A minibinder for a bacterial thioesterase domain-containing protein

A protein surface that mixes aliphatic side chains with exposed backbone and polar groups poses a double problem: a partner must cover the hydrocarbon without depriving the polar atoms of hydrogen bonds. The site considered here, on a bacterial thioesterase domain-containing protein, was such a surface, assembled largely from helices, loops and both ends of the chain.

Target sequence: MSPLDMLKKINAMAEFNNWCGIEVTVAEPGFVEIQMPWRPEVGQYSGFLHAGLIGTLIDTACGFAAGTVAGPNLLAANFSVNCLRPAVGQKFIARARVVKPGKAQVFTSCDLFAVDAEGEKLVANGQTLLTVVQAA

Starting minibinder, 81 residues: SYYYDKFEEAVKNATSKDEAAEEGKGIAEMMKEENPDTVSEEDYQDLLQMIEEEKAEAKSIEIAILFVTMYIAVLEYKINQ

Co-folded model of the target and the binder:
């Protein structure tokens, strides 16, 4: 079983991720790529991706990236989002990587791209601090 | 990869979380015995603890197997650094 196959299974367990249409497309130790198709239900009033979904994509990608080096039992201690451009596209790609691994905490960053016929545009970035916890 | 593929095969027909946990502990012991320079006693004991916690807390055998597989994969990645 590859890291990608493991994260696809973990992702499938989350009903919210399934509702969003989140797919894990790349998984390597310390790096994860996810994608989500555009649809009106994830949009805000002007037809941009809702900022809550931007946060969802960044948090999810970062958590998966941390999981590849620290295991599945992680909780986000905090995360930040910088909305850089209107998130308009036919799909969205989040690329997250571990910045600093650790036994108790993992520091991650993520870039979020909107994809259309002209290609990818960086629309947001963020950072997540995750705490390694015991199973509940 | 070698260790988590061995675990996956070992639990292919497992019918309980207890059985999956015992197979996981067997893999953990193998990892320590075969890699004494990279797998510390602390690493081994940490893996045993995570397996016991998944045995106790996982909602299903499928979840227990998946999470134990992921912990084995993390340790195996360290071995191969």
């Amino acid at each position: 079983m590859s890291p990608l196959d493991m994260l696809k299974k973990i992702n499938a367990m989350a009903e919210f991720n399934n509702w969003c249409g989140i797919e894990v497309t790349v998984a390597e130790p310390g790096f994860v790529e996810i994608q989500m198709p555009w649809r009106p239900e994830v949009g805000q009033y002007s037809g941009f991706l809702h900022a809550g979904l931007i946060g969802t994509l960044i948090d999810t990608a970062c958590g998966f990236a941390a999981g590849t080096v620290a295991g599945p039992n992680l909780l986000a201690a905090n995360f930040s989002v910088n909305c850089l451009r209107p998130a308009v596209g036919q799909k969205f790609i989040a690329r997250a990587r571990v910045v600093k691994p650790g036994k108790a905490q993992v520091f991650t960053s993520c870039d979020l791209f909107a994809v259309d016929a002209e290609g990818e545009k960086l629309v947001a970035n963020g950072q997540t601090l995750l705490t390694v916890v015991q199973a509940a | 990869s070698y260790y988590y593929d061995k675990f996956e095969e070992a639990v292919k027909n497992a019918t309980s979380k207890d059985e999956a946990a015992e197979e996981g502990k067997g893999i953990a012991e193998m990892m320590k015995e075969e890699n004494p320079d990279t797998v510390s006693e602390e690493d081994y004991q940490d893996l045993l603890q995570m397996i016991e916690e998944e045995k106790a807390e996982a909602k299903s055998i499928e979840i227990a197997i998946l999470f134990v597989t992921m912990y084995i994969a993390v340790l195996e990645y360290k071995i191969n650094q």

All structures and binding outcomes described here were computed, and none came from an assay.

In the starting model, the binder's fourth helix lay against target residues Met6, Ile10 and Met13 and the stretch from Gly67 to Asn73. Its first helix met target Met1, while its third reached target Asn73, Lys103 and the tail from Gln134 to Ala136. Each variant was made from the best design so far, the incumbent, and compared with it.

In predicted binding, the E54S variant was impaired. Binder Glu54, on the third helix, had formed a hydrogen bond with target Asn73. Serine was probably too short to span that gap, although the variant could not be placed reliably on the target.

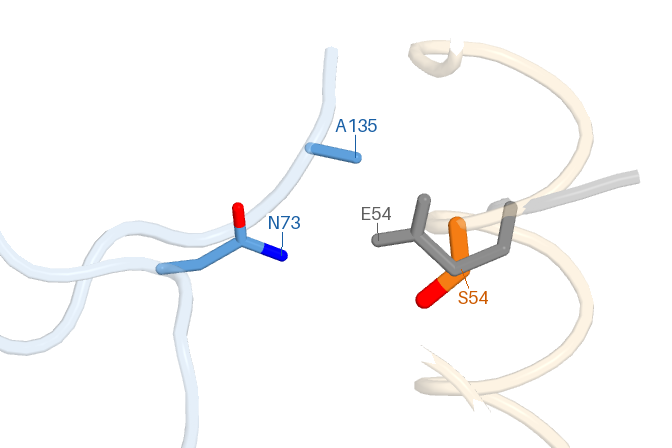
E54S near target Asn73 and Ala135, with the old side chain in gray, the new one in orange and target residues in blue. Only one of the repeated predictions is pictured each time, with dashes for its possible hydrogen bonds; the text follows the consensus of the predictions, so the two can differ.

With L66A/Y77F, modelled binding weakened. On the binder's fourth helix, Leu66 had rested against target Met6, Lys9 and Ile10, and Tyr77 against target Pro29. Alanine removed much of a nonpolar side chain and phenylalanine only a hydroxyl, but the paired changes and an uncertain complex left the cause unresolved.

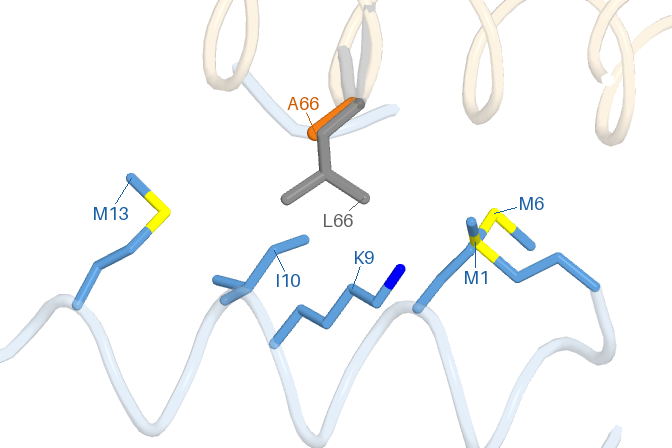
L66A, overlaid on the earlier design's pose, with target Met6, Lys9 and Ile10.

M50K seemed to help predicted binding greatly. Neither methionine nor lysine at this third-helix position kept a steady contact with the target. Elsewhere, binder Tyr4 gained contact with target Met6 and lost its hydrogen bond to the target's Met1 backbone, while binder Glu8 settled against that same Met1. These shifts did not readily explain so large a gain, which may have been indirect. The variant became the incumbent.

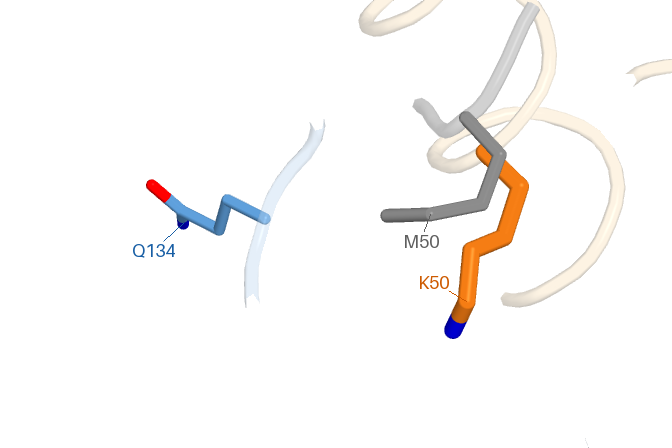
M50K, shown with target Gln134.

E57A/T69A rendered the binder less potent in the computed ranking. Binder Glu57 had lain against target Ala135 and Ala136, whereas alanine reached only Ala135. On the fourth helix, binder Thr69 had covered target Met1 and Met6, and its replacement merely grazed Met6. Binder Tyr4 regained its hydrogen bond, but binder Leu66 and Phe67 lost touch with target Lys9 and Asn73, respectively. Thinner packing was a plausible cause.

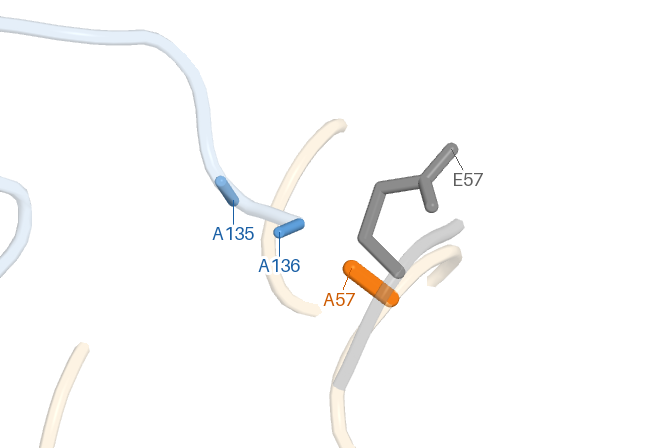
E57A beside target Ala135 and Ala136.

As to modelled binding, the K59R variant was impaired. Lys59, in a binder loop, had only brushed target Ala136, and arginine made no lasting contact. The charge was conserved, and so marginal a contact offered little explanation.

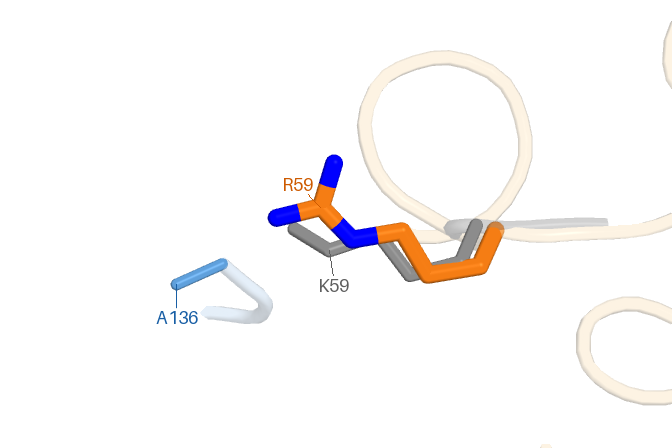
K59R near target Ala136.

With E57A alone, predicted binding held about steady, and the incumbent stayed. Alanine preserved the contacts with target Ala135 and Ala136, suggesting that these small residues had no need of a carboxylate neighbour. Binder Phe67 again parted from target Asn73, at no evident cost. The earlier decline with E57A/T69A therefore pointed to the loss of binder Thr69.

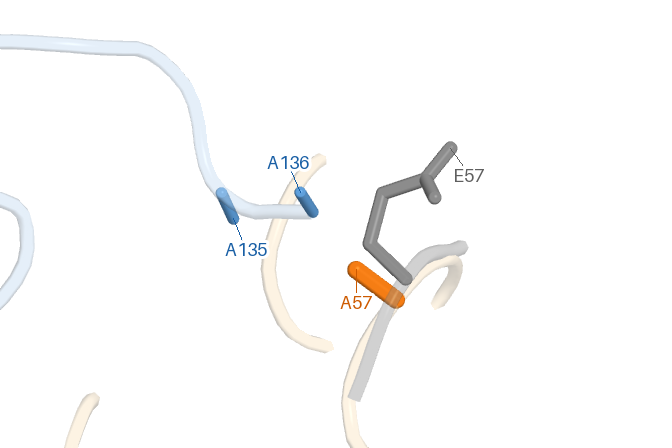
E57A with target residues Ala135 and Ala136.

E42F/K59V appeared to hurt computed binding severely. Binder Glu42, on the third helix, had formed a salt bridge with target Lys103, which phenylalanine could not supply. Valine put a branched, nonpolar residue into the binder loop near target Ala136. No dependable arrangement of the complex emerged, and either change could have contributed.

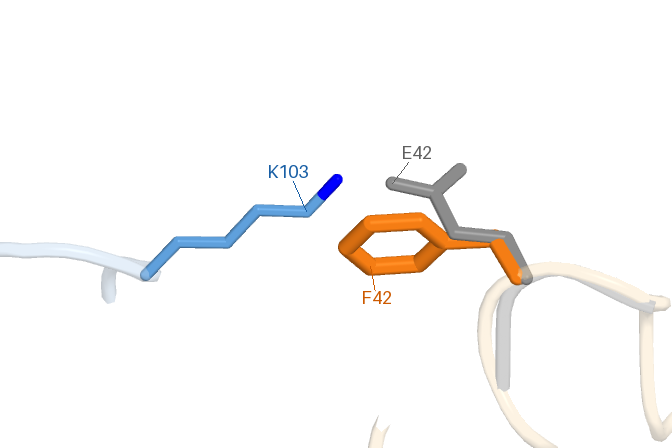
E42F, superimposed on the earlier design's pose, near target Lys103.

F67H/V74M left the binder far less potent in the predictions. Binder Phe67 had touched target Ile10, Pro72 and Asn73, but the smaller, more polar histidine retained only Pro72. Binder Val74 had met target Val69, whereas methionine lay against Ala70 and Gly71 instead. Binder Glu8 and Tyr71 also lost packing against target Met1 and Gly71, respectively. Together the changes seemed to spoil the fit of the fourth helix.

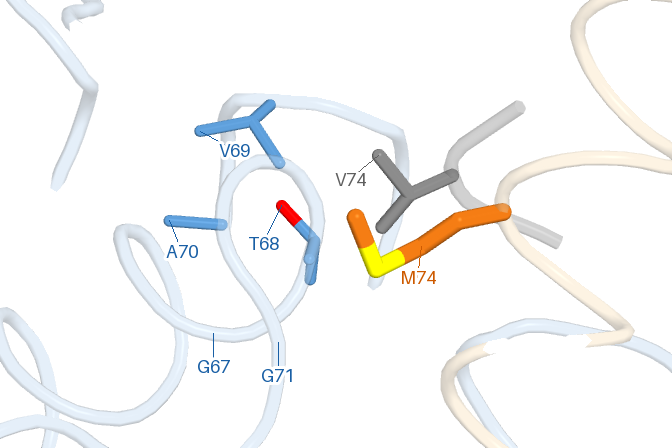
V74M beside the target segment from Gly67 to Gly71.

In expected binding, the E42L/E57D variant was impaired. Leucine gave up the salt bridge to target Lys103 and found no other steady partner, while aspartate still lay against target Ala135 and Ala136. The lost charge pair was the likelier cause, though it was not isolated.

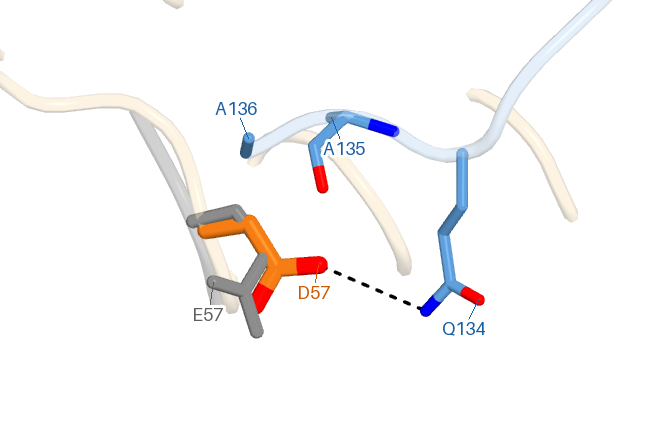
E57D alongside target Gln134, Ala135 and Ala136.

With L66I, predicted binding weakened sharply. In the incumbent, binder Leu66 reached target Met1, Met6, Lys9 and Ile10, but isoleucine kept only Ile10. Binder Glu8 lost its hydrogen bond to target Met1, and binder Tyr4 gained one to the backbone of target Ser2. Leucine and isoleucine are isomers, so shape was implicated: branching next to the backbone apparently suited this patch poorly.

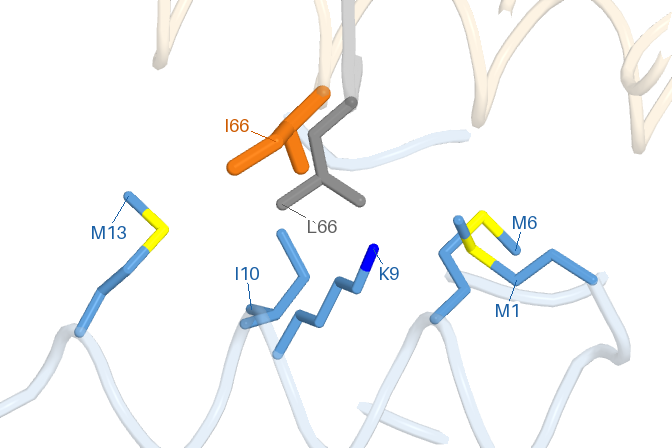
L66I among target Met1, Met6, Lys9, Ile10 and Met13.

D5L/F67W seemed to do great harm to modelled binding. Binder Asp5, on the first helix, had hydrogen-bonded to the backbone of target Met1, which a leucine side chain cannot do. Tryptophan may also have been too bulky where binder Phe67 had met target Ile10, Pro72 and Asn73. The variant's placement was too uncertain to separate these possibilities.

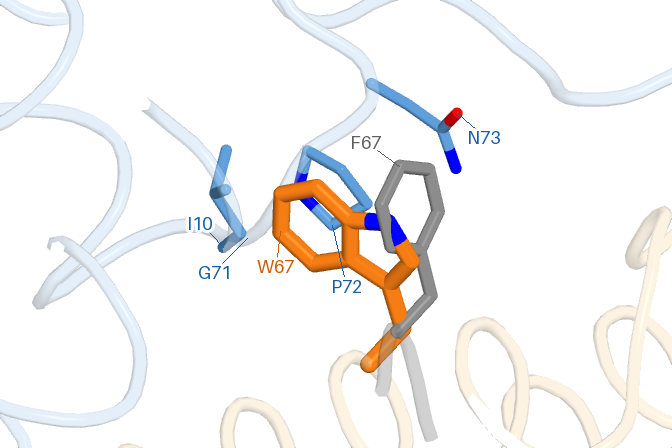
F67W with target Ile10, Gly71, Pro72 and Asn73.

D5E/L66F made the binder much less potent by prediction. Glutamate kept the charge of binder Asp5 but lengthened the side chain that had bonded to target Met1. Phenylalanine put a rigid ring where binder Leu66 had fitted among target Met1, Met6, Lys9 and Ile10. Crowding was conceivable, but no trustworthy complex was obtained, and neither change was tested alone.

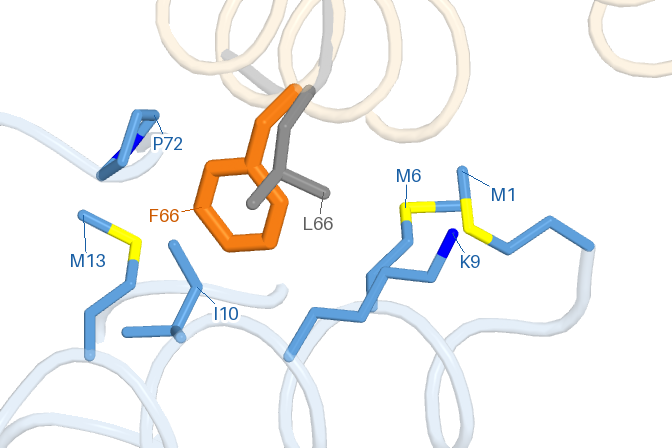
L66F, laid over the earlier design's pose, with target Met6, Lys9, Ile10 and Met13.

In computed binding, the A73K variant was impaired. Binder Ala73, on the fourth helix, had sat against target Met6. Lysine kept that contact and added target Pro3, while binder Phe67 lost target Asn73. The added contact may not have repaid the cost of setting a long, charged side chain among nonpolar neighbours.

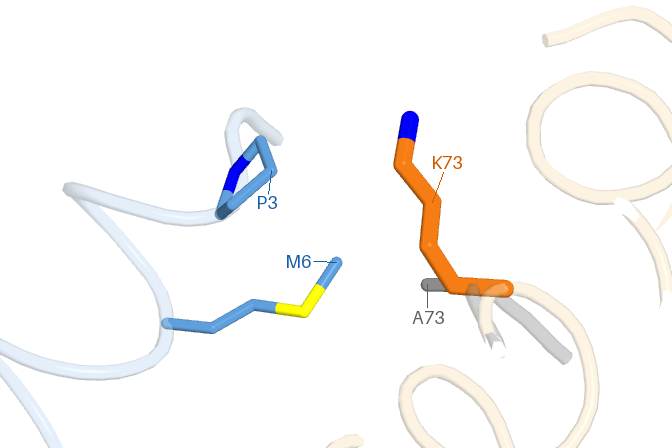
A73K next to target Pro3 and Met6.

With E53Q/K59W, expected binding fell steeply. Binder Glu53, on the third helix, had rested against target Gln134. Glutamine kept its size but removed its charge, and tryptophan replaced the flexible lysine of the binder loop with a large aromatic group. The model found no convincing way to seat the variant, so the cause remained open.

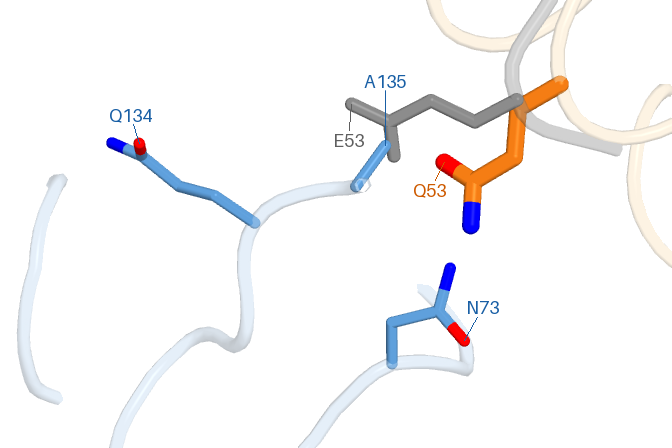
E53Q near target Asn73, Gln134 and Ala135.

I63Y seemed to hurt predicted binding. Both isoleucine and tyrosine at this fourth-helix position lay against target Met13, so the contacts did not account for the difference. A compact aliphatic group may simply have matched methionine better than a phenol ring did.

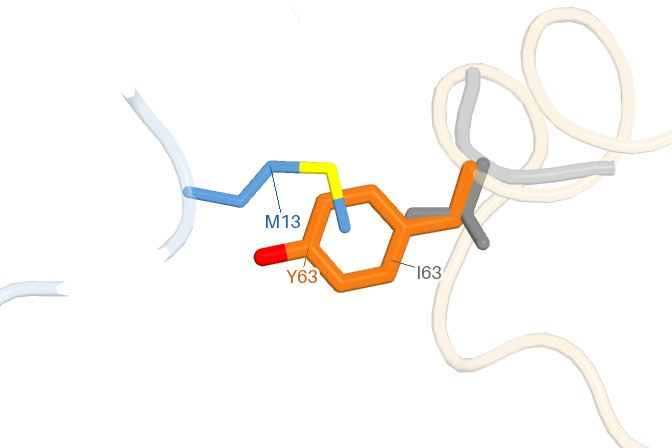
I63Y beside target Met13.

Y4V/E57A rendered the binder far more potent in the predictions. Binder Tyr4 had pressed against target Met1 and Met6, which valine only skimmed. Binder Ala57 kept its contacts with target Ala135 and Ala136, and binder Phe67 lost target Asn73. Because E57A alone had been neutral, the gain pointed to Y4V, by itself or in combination. Reduced contact did not explain it, though a smaller residue may have accommodated the target's amino terminus more easily. Both changes joined M50K in the new incumbent.

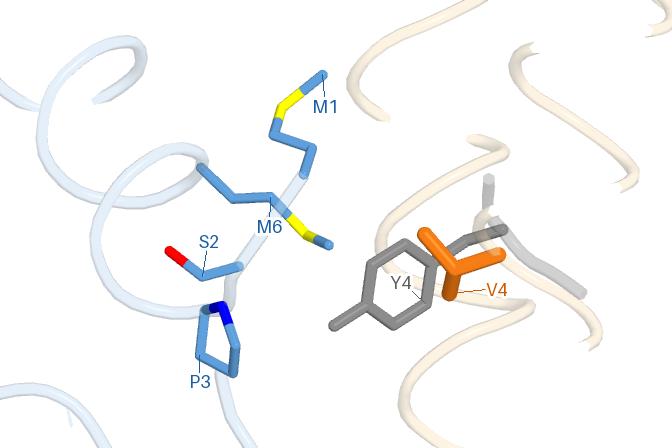
Y4V with target Met1, Ser2, Pro3 and Met6.

In modelled binding, the E8T variant was essentially unchanged. Binder Glu8, on the first helix, had both touched target Met1 and hydrogen-bonded to its backbone, whereas threonine had no persistent partner. A bond to a chain end, where water competes freely, may have been worth little. The change was not carried forward.

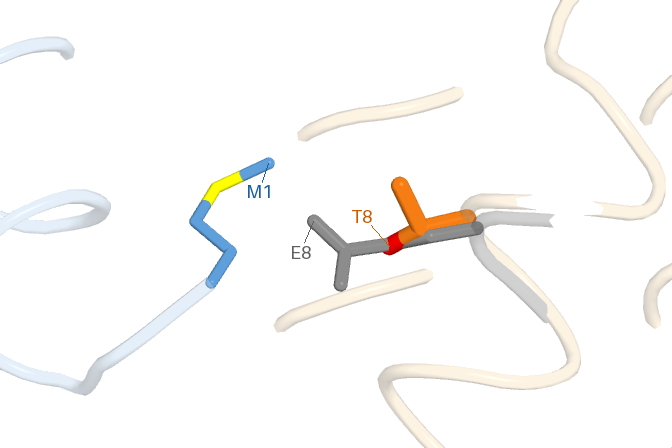
E8T near target Met1.

With E53Y, computed binding weakened greatly. The contact of binder Glu53 with target Gln134 gave way to a glancing touch on target Asn73, and binder Ala57 lost target Ala135 and Ala136. The ring appeared to disrupt the fit between the third helix and the target's tail.

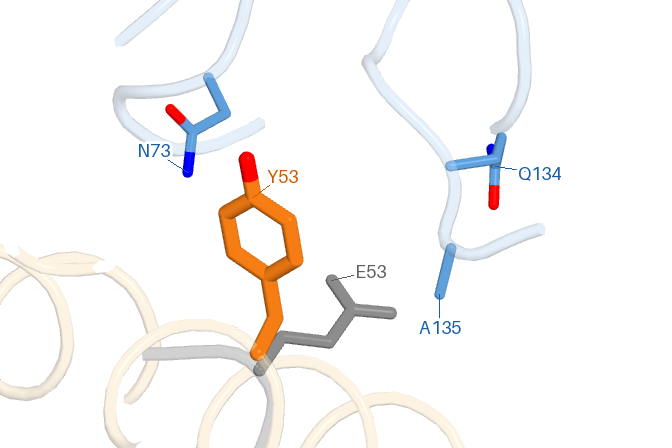
E53Y with target Asn73, Gln134 and Ala135.

E54H appeared to damage predicted binding badly. Histidine lost the hydrogen bond from binder Glu54 to target Asn73 and scarcely reached target Ala135. Binder Ala57 lost target Ala136, although binder Leu66 gained target Met1. Taken with the serine variant, this suggested that polarity alone could not replace the reach and carboxylate of glutamate.

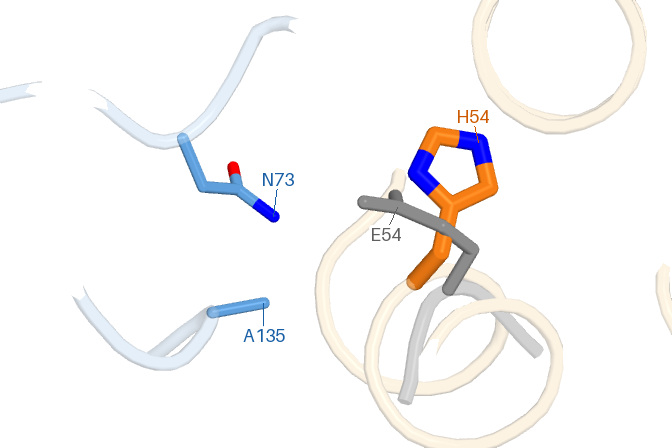
E54H near target Asn73 and Ala135.

The best design overall carried Y4V/M50K/E57A. It ranked far above the start in predicted binding, and its interface was modelled with confidence.

Final sequence: SYYVDKFEEAVKNATSKDEAAEEGKGIAEMMKEENPDTVSEEDYQDLLQKIEEEKAAAKSIEIAILFVTMYIAVLEYKINQ

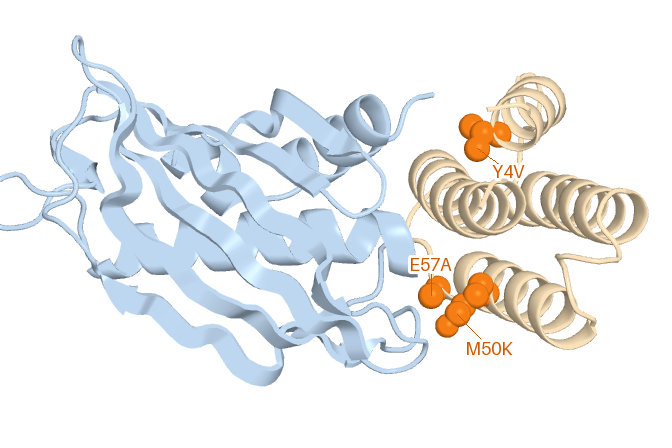
The whole final complex, with the target in pale blue, the binder in pale orange and the side chains that differ from the start as orange spheres.

For this target, the predictions favored a closely fitted, largely nonpolar face on the binder's fourth helix. That meant leucine at position 66 against target Met6, Lys9 and Ile10, isoleucine at 63 against target Met13, and threonine at 69 and alanine at 73 against target Met6. Binder Phe67, Val74 and Tyr77 were changed only in pairs, all unfavorable, while Met70 and Tyr71 contacted the target's Pro72 loop but were never varied.

On the binder's third helix, the predictions favored glutamate at 54 for the hydrogen bond to target Asn73, glutamate at 53 beside target Gln134, and lysine over methionine at 50, with alanine sufficient at 57. Binder Glu42 and the loop residue Lys59 also seemed worth keeping, although neither was among the final model's steady contacts. On the first helix, valine was preferred at 4, at least alongside Ala57, and position 8 tolerated threonine. The changes to avoid, by these predictions, were altered branching, added bulk or new charge on the nonpolar face, and rings in place of the glutamates facing the target's Asn73 and tail.